Scientist: A tryptophan sits in a loop at this site, beside a largely hydrophobic helical surface. The target is a coenzyme Q-binding protein COQ10 START domain-containing protein, and the design is a 94-residue minibinder.

Target sequence: MPAYSETKRLPYSADQMYDLVADVANYPKFLPWTAAARIKSVDDMGDHSVMMADLVVSFKVFREKFGSRVLLWPKARKIETAYIDGPFKYLESTWLFSDAEGDCDVHFEVDFEFRNKLLQGAAGMFFTQAMQTIVRAFERRAAELYGS

Starting binder: EEDFTDDDSLYLLEDDLANMFFGEKLIIIYLDENDEPNFLVLDKKKGKSYFQDKNGNRIKLSKSLAKRLFRRAYKKLKNSPDFERLKKFIKLVQ

Modelled complex:
């Protein structure tokens, strides 16, 4: 079972929401705690792309680099992230964007485990609220980009 | 219902000890004898302190353990930017 899962209907197209979330390089502009994002490579496989990216998460004295492999499925409007290096034993997330009569059903889920048990404990205390904060930041950004 | 703020922070203090500020709570995370995370929660809003295990179950509070955990955090955070915030929780472990 994922550590967090949410589905919400938003008044934008699935393509708009897909494009917003796929634009990892812009995450530091609007996501909380995201100090930097670096796209290391993007390999086009035809029906999907494989993006290698680093995110730096900074929260007061806590600063960690998160290396990830991002699978971009533009036809399916799906974005899958798997952890490559950093503080995780594993991290897996999925975004899925489905057309809903001009709106978009945005589905997000994530599961993870830190190698450090203190970090895992900390995450267990407030992870749902942290994920909600991140998802709401994407919603606010969508309104900035696509709202009338 | 509570959003994160710029005042929230996490400190990894020792291999078995961390300190988290979250809203009006101070949470000391420590590893128990089974190497599992447990929590000392100091809730300034409610004026209460209590222990929880990793599953969120309240466990019986040892005042001496709470004092030792707080003293360890106090020593490690003495030169940190959050030291004055830490001191506001002293009464909850007395």
């Amino acid at each position: 079972m994922p550590a967090y899962s949410e589905t919400k209907r938003l008044p934008y197209s699935a393509d708009q929401m897909y494009d917003l979330v796929a634009d990892v390089a812009n995450y530091p502009k609007f996501l909380p705690w995201t100090a930097a994002a670096r796209i290391k490579s993007v390999d086009d496989m035809g029906d999907h792309s494989v993006m290698m990216a680093d995110l730096v998460v900074s929260f007061k004295v806590f600063r960690e680099k998160f290396g990830s492999r991002v699978l971009l499925w533009p036809k399916a409007r799906k974005i899958e992230t798997a952890y490559i290096d950093g503080p995780f034993k594993y991290l897996e997330s999925t975004w899925l964007f489905s057309d809903a009569e001009g709106d978009c059903d945005v589905h997000f889920e994530v599961d993870f485990e830190f190698r450090n048990k203190l970090l895992q404990g900390a995450a267990g205390m407030f992870f749902t609220q942290a994920m909600q904060t991140i998802v709401r930041a994407f919603e606010r950004r969508a309104a900035e980009l696509y709202g009338s | 219902e509570e959003d994160f703020t710029d005042d929230d922070s996490l400190y990894l203090l020792e291999d078995d000890l961390a300190n988290m500020f979250f809203g009006e709570k101070l949470i000391i995370i420590y590893l128990d004898e089974n190497d599992e995370p447990n929590f000392l929660v100091l809730d300034k809003k409610k004026g209460k302190s209590y222990f929880q295990d990793k599953n969120g179950n309240r466990i019986k509070l040892s005042k001496s353990l709470a004092k030792r955990l707080f003293r360890r955090a106090y020593k490690k955070l003495k030169n940190s930017p959050d030291f004055e915030r830490l001191k506001k929780f002293i009464k909850l472990v007395q």

Colleague: The structures and outcomes are all computed predictions, not measurements. Mutations are in the binder, and each variant is compared with its parent, the best design so far.

Scientist: Is M20G with I29E predicted to bind better?

Colleague: No, predicted far worse. The binder's Met20, in strand 2, rests against target Met125 and Phe126; its Ile29, in strand 3, meets target Leu118 and Ala122. The variant has no reliable pose, plausibly because glycine leaves a gap and glutamate puts charge against a nonpolar surface.

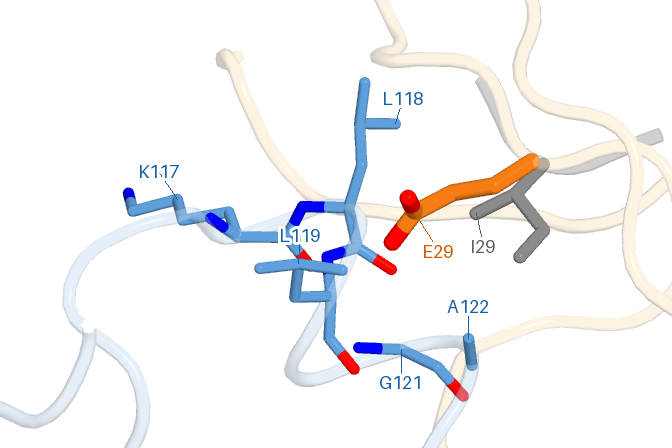
I29E on the parent's pose near target Leu118 and Ala122, with the old side chain gray, the new orange and target residues blue. Each close-up shows one of several predicted models, with close polar atoms joined by dashes; the text goes by what most predictions agree on, which may be fewer bonds.

Scientist: Does D16W with M20K raise, lower or preserve binding?

Colleague: It lowers predicted binding sharply, leaving the pose uncertain. The binder's loop residue Asp16 only grazes target Leu118. Lysine at 20 probably suits the target's Met125 and Phe126 poorly, though the bulky tryptophan may contribute.

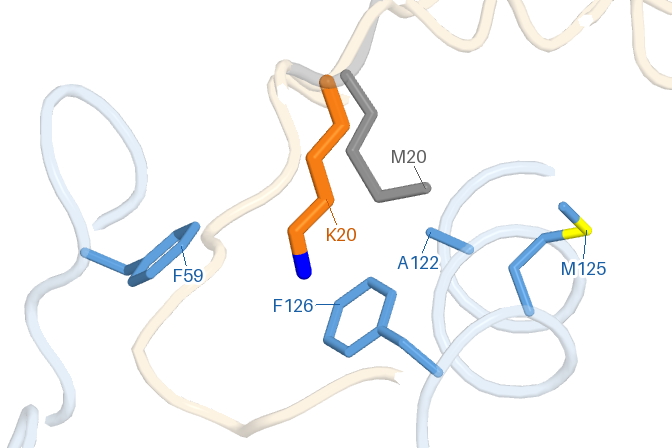
M20K on the parent's pose, near target Met125 and Phe126.

Scientist: What is expected of D3Y with L61K?

Colleague: Likely comparable to the parent. Both are binder loop positions: Asp3 brushes target Gln129, and neither new residue makes a lasting contact. The binder's Glu2 and Phe22 also lose Gln129, at little apparent cost.

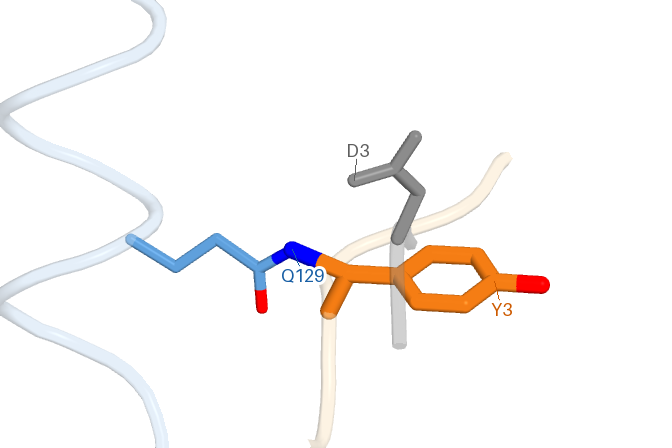
D3Y near target Gln129, with the parent laid onto the variant's pose.

Scientist: Does E2M with E14D enhance binding?

Colleague: No, predicted binding is about the same. Binder loop position 2 loses its backbone hydrogen bond to target Gln129, which again looks dispensable. In strand 1, the binder's Asp14 skims target Leu118 as glutamate does.

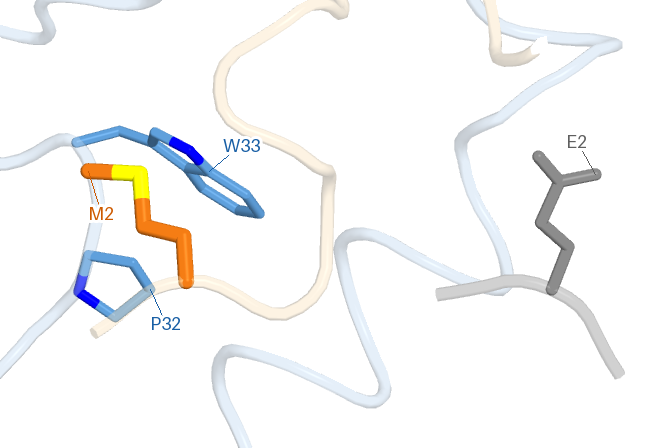
E2M near target Pro32 and Trp33, with the parent laid onto the variant's pose.

Scientist: Is L31Q with F39Y a downgrade?

Colleague: Yes, a large predicted downgrade, with no dependable pose. The binder's Leu31, in strand 3, covers target Leu118, and its Phe39, in strand 4, lies over target Gly121 and Met125. Both mutations add polarity at nonpolar contacts, so either could be responsible.

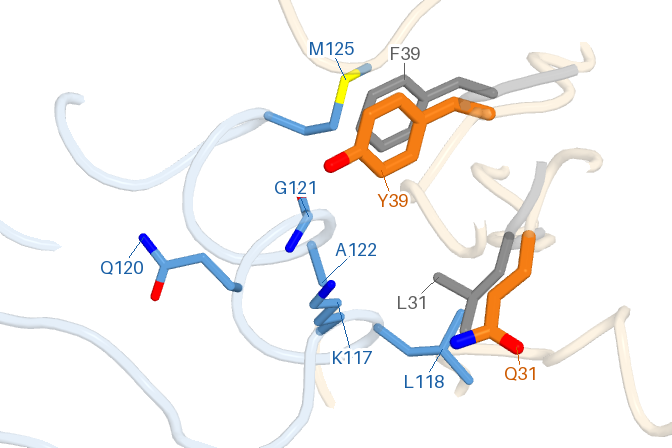
L31Q and F39Y on the parent's pose, near target Leu118, Gly121 and Met125.

Scientist: True or false: D3G with M20G weakens binding.

Colleague: True, it is predicted weaker, and its placement is uncertain. The binder's Asp3 hardly reaches target Gln129, so the likelier cause is removing the methionine that meets target Met125 and Phe126.

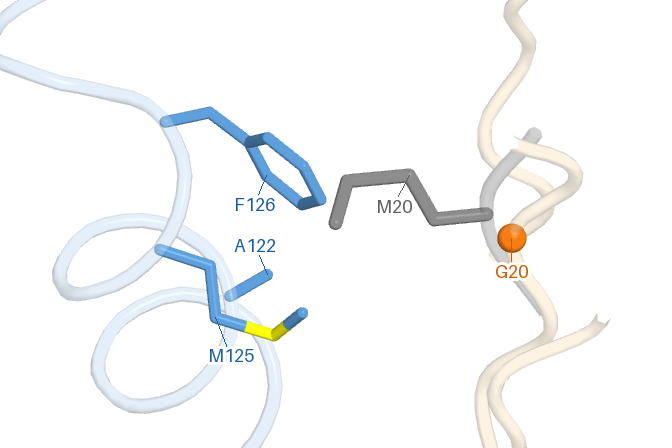
M20G near target Ala122, Met125 and Phe126.

Scientist: Is D8V with I29Q predicted to bind better?

Colleague: No, predicted far worse, without a trustworthy pose. The binder's loop residue Asp8 only brushes target Phe59 and Lys60. Its position 29, facing target Leu118 and Ala122, may reject even uncharged polarity, although neither replacement there is tested alone.

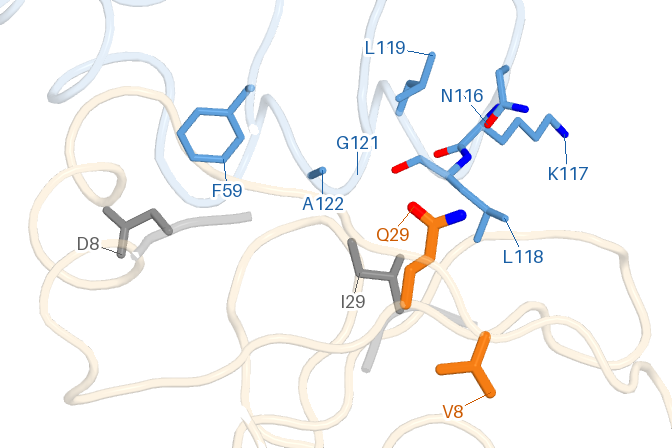
I29Q and D8V on the parent's pose, near target Phe59, Leu118 and Ala122.

Scientist: Consider D6K with F22R. What happens to binding?

Colleague: Predicted binding drops steeply, and no clear pose emerges. The binder's loop residue Asp6 has a backbone hydrogen bond with target Lys60, and its Phe22, in strand 2, leans on target Gln129. The new lysine might repel Lys60, while arginine puts charge beside the hydrophobic patch.

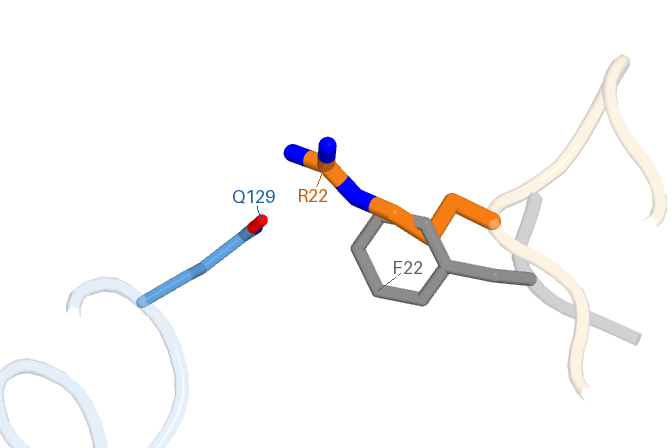
F22R on the parent's pose, near target Gln129.

Scientist: How should L31W with Q52F fare?

Colleague: Likely much impaired, with the pose unresolved. Tryptophan may be too large where the binder's Leu31 meets target Leu118. Its Gln52, in strand 5, scarcely touches target Met125, but phenylalanine could also crowd that spot.

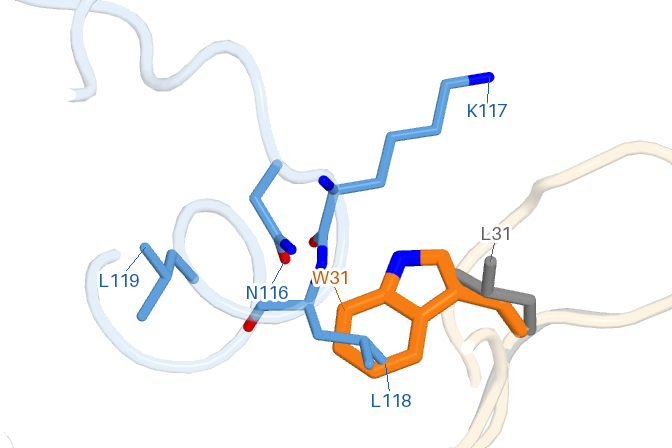
L31W on the parent's pose, near target Lys117 and Leu118.

Scientist: Does N19V with P37V enhance binding?

Colleague: Yes, predicted binding improves greatly, and this becomes the parent. In strand 4, the binder's Pro37 meets target Gly121, whereas Val37 meets target Lys117. The binder's Leu31 also gains Lys117, and its Met20 gains target Phe59. Position 19, in strand 2, has no stable contact before or after. Valine favors strands, so either mutation may steady the sheet.

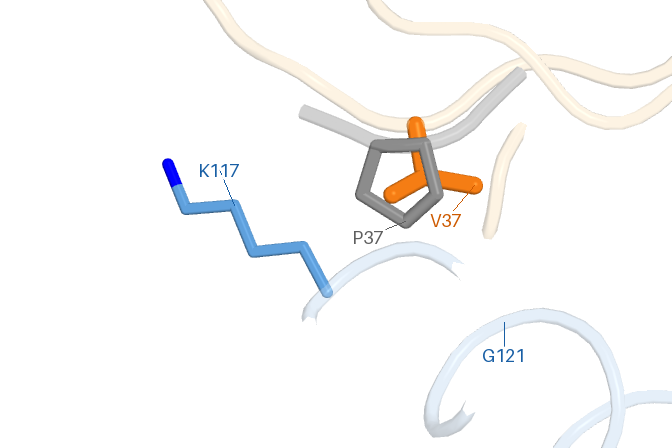
P37V near target Lys117 and Gly121.

Scientist: Should F4M with F22Y count as a downgrade?

Colleague: Yes, a predicted downgrade. The binder's loop residue Phe4 nestles among target Trp33, Phe59, Phe126, Gln129 and Ala130; methionine keeps all but Gln129. Binder position 22, now against target Phe126, keeps that contact as tyrosine and adds a hydrogen bond to Gln129. But the binder's Leu10 and Met20 lose Phe59, and its Ile27 loses Phe126. The lost packing seems to outweigh the new bond.

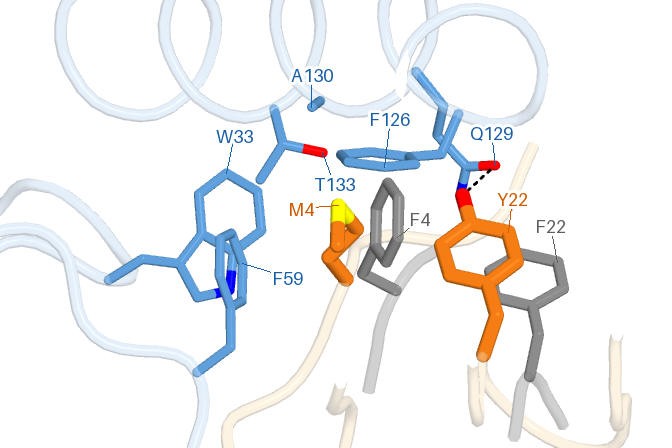
F4M and F22Y near target Trp33, Phe59, Phe126 and Gln129.

Scientist: True or false: L40F with A66G weakens binding.

Colleague: False; predicted binding barely shifts. Binder positions 40, in strand 4, and 66, in helix 1, make no persistent target contact in either form.

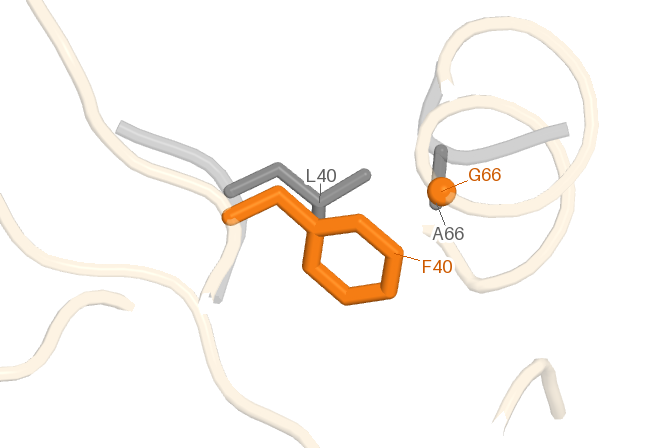
L40F and A66G, with no target residue close enough to draw.

Scientist: Is F22D with I27S predicted to bind better?

Colleague: No, predicted worse. Binder positions 22 and 27 both lose target Phe126, though Ser27, in strand 3, keeps target Met125. The binder's Met20 gains Met125, but it and Leu10 lose target Phe59. Small polar side chains probably cover these aromatic rings poorly.

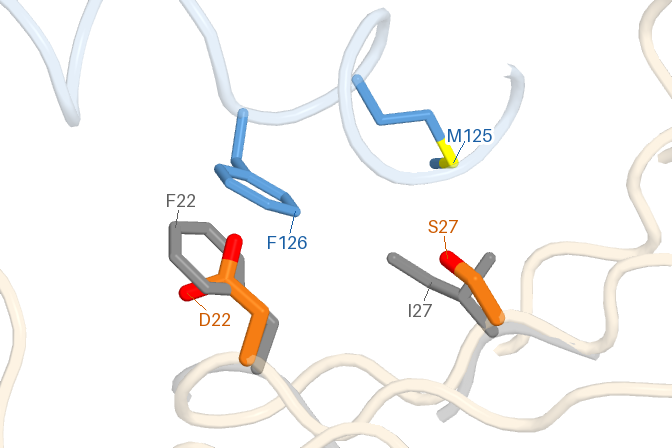
F22D and I27S near target Met125 and Phe126.

Scientist: Does L10F with I27L raise, lower or preserve binding?

Colleague: It preserves predicted binding, so the parent stays. In strand 1, the binder's Phe10 keeps target Phe59 and Ala122 and adds Leu119, while its Leu12 gains target Leu118. Its Leu27 retains target Met125 and Phe126. These hydrophobic swaps appear tolerated, but the extra contacts bring no clear benefit.

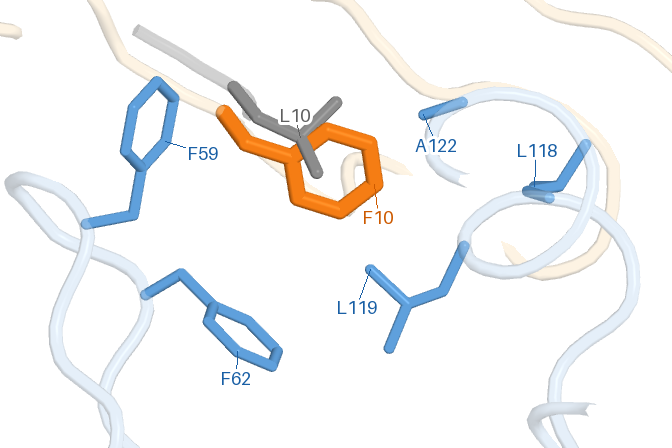
L10F near target Phe59, Leu119 and Ala122.

Scientist: What is expected of F22I with R71K?

Colleague: Likely improved, and both mutations carry forward. The binder's Ile22 keeps target Phe126 and adds Phe59. Elsewhere, binder Leu10 gains target Phe62, binder Met20 gains target Ala122, and binder Pro81 gains target Val61. Position 71, in helix 1, has no steady contact either way, so isoleucine's fit is the likelier explanation, though it isn't isolated.

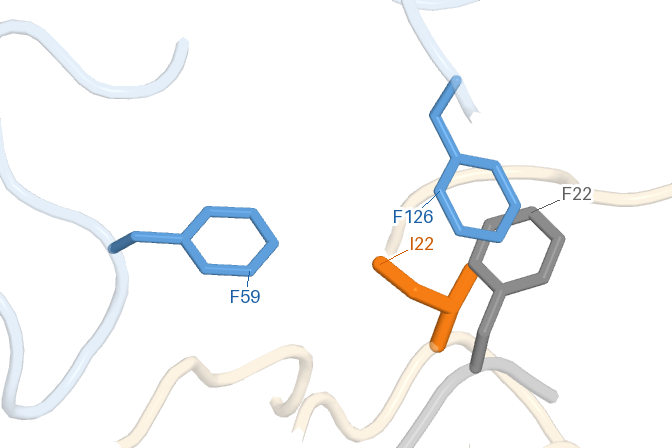
F22I near target Phe59 and Phe126.

Scientist: Does D7Y with I22L enhance binding?

Colleague: No, it greatly reduces predicted binding. The binder's Leu22 keeps target Phe126 but loses Phe59. Its Phe4 loses target Trp33, Gln129 and Ala130, although its Met20 gains target Met125. Side-chain branching at 22 may matter, but tyrosine at 7, which like aspartate only grazes target Lys60, could also disturb the loop carrying Phe4.

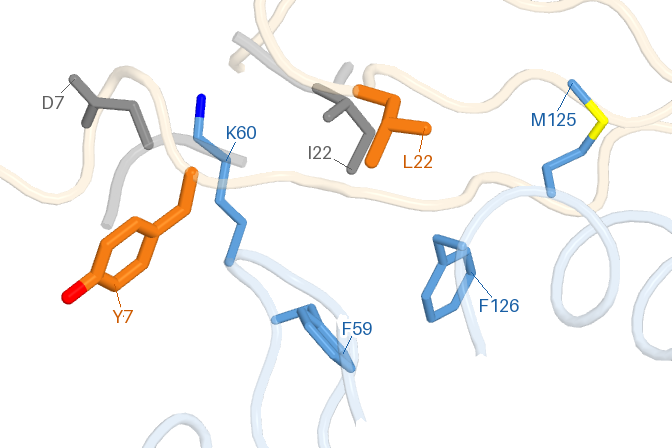
I22L and D7Y near target Phe59, Lys60 and Phe126.

Scientist: Is D7T with A18I a downgrade?

Colleague: Yes, a large one is predicted. In strand 2, the binder's Ala18 meets target Leu118, and isoleucine adds target Leu119. Binder position 7 still only skims target Lys60. However, binder Met20 loses target Ala122, binder Pro81 loses target Val61, and binder Asp82 loses its salt bridge to Lys60. Added bulk may displace the sheet. Alternatively, Asp7's charge may matter near Lys60, since both variants removing it fare badly.

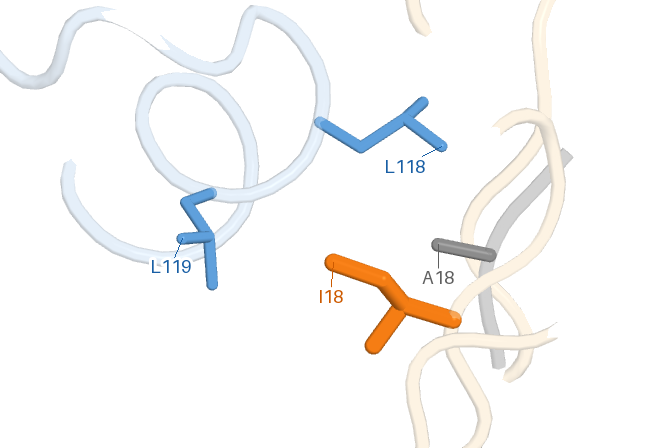
A18I near target Leu118 and Leu119.

Scientist: Which design comes out best overall?

Colleague: The one carrying N19V, F22I, P37V and R71K. It is predicted to bind far better than the start, with a confidently modelled interface.

Final binder: EEDFTDDDSLYLLEDDLAVMFIGEKLIIIYLDENDEVNFLVLDKKKGKSYFQDKNGNRIKLSKSLAKRLFKRAYKKLKNSPDFERLKKFIKLVQ

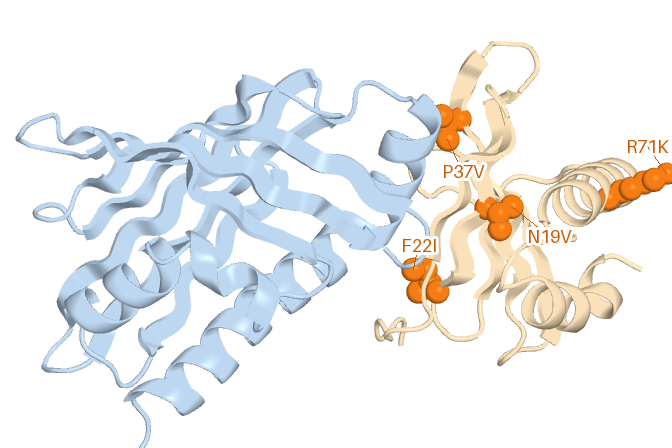
The final complex, with the target pale blue, the binder pale orange and side chains that differ from the start as orange spheres.

Scientist: What does this target want from a binder?

Colleague: The predictions favor a hydrophobic sheet face of well-matched shape. The binder's Leu10, Met20, Ile22 and Ile27 together cover the patch around target Phe59 and Phe126, while its aromatic Phe4 reaches target Trp33. The binder's small Ala18, aliphatic Ile29, Leu31 and Val37, and aromatic Phe39 line the target helix from Lys117 to Met125. Strand-friendly valines at 19 and 37 are favored as a pair, and acidic residues near target Lys60 look worth keeping.

The predictions disfavor glycine at 20, charged or polar side chains at 20, 22, 29 and 31, and extra bulk at 18 or 31. Positions 10 and 27 accept some hydrophobic variation, whereas even leucine at 22 is suspect. Because the mutations come in pairs, these preferences remain inferences.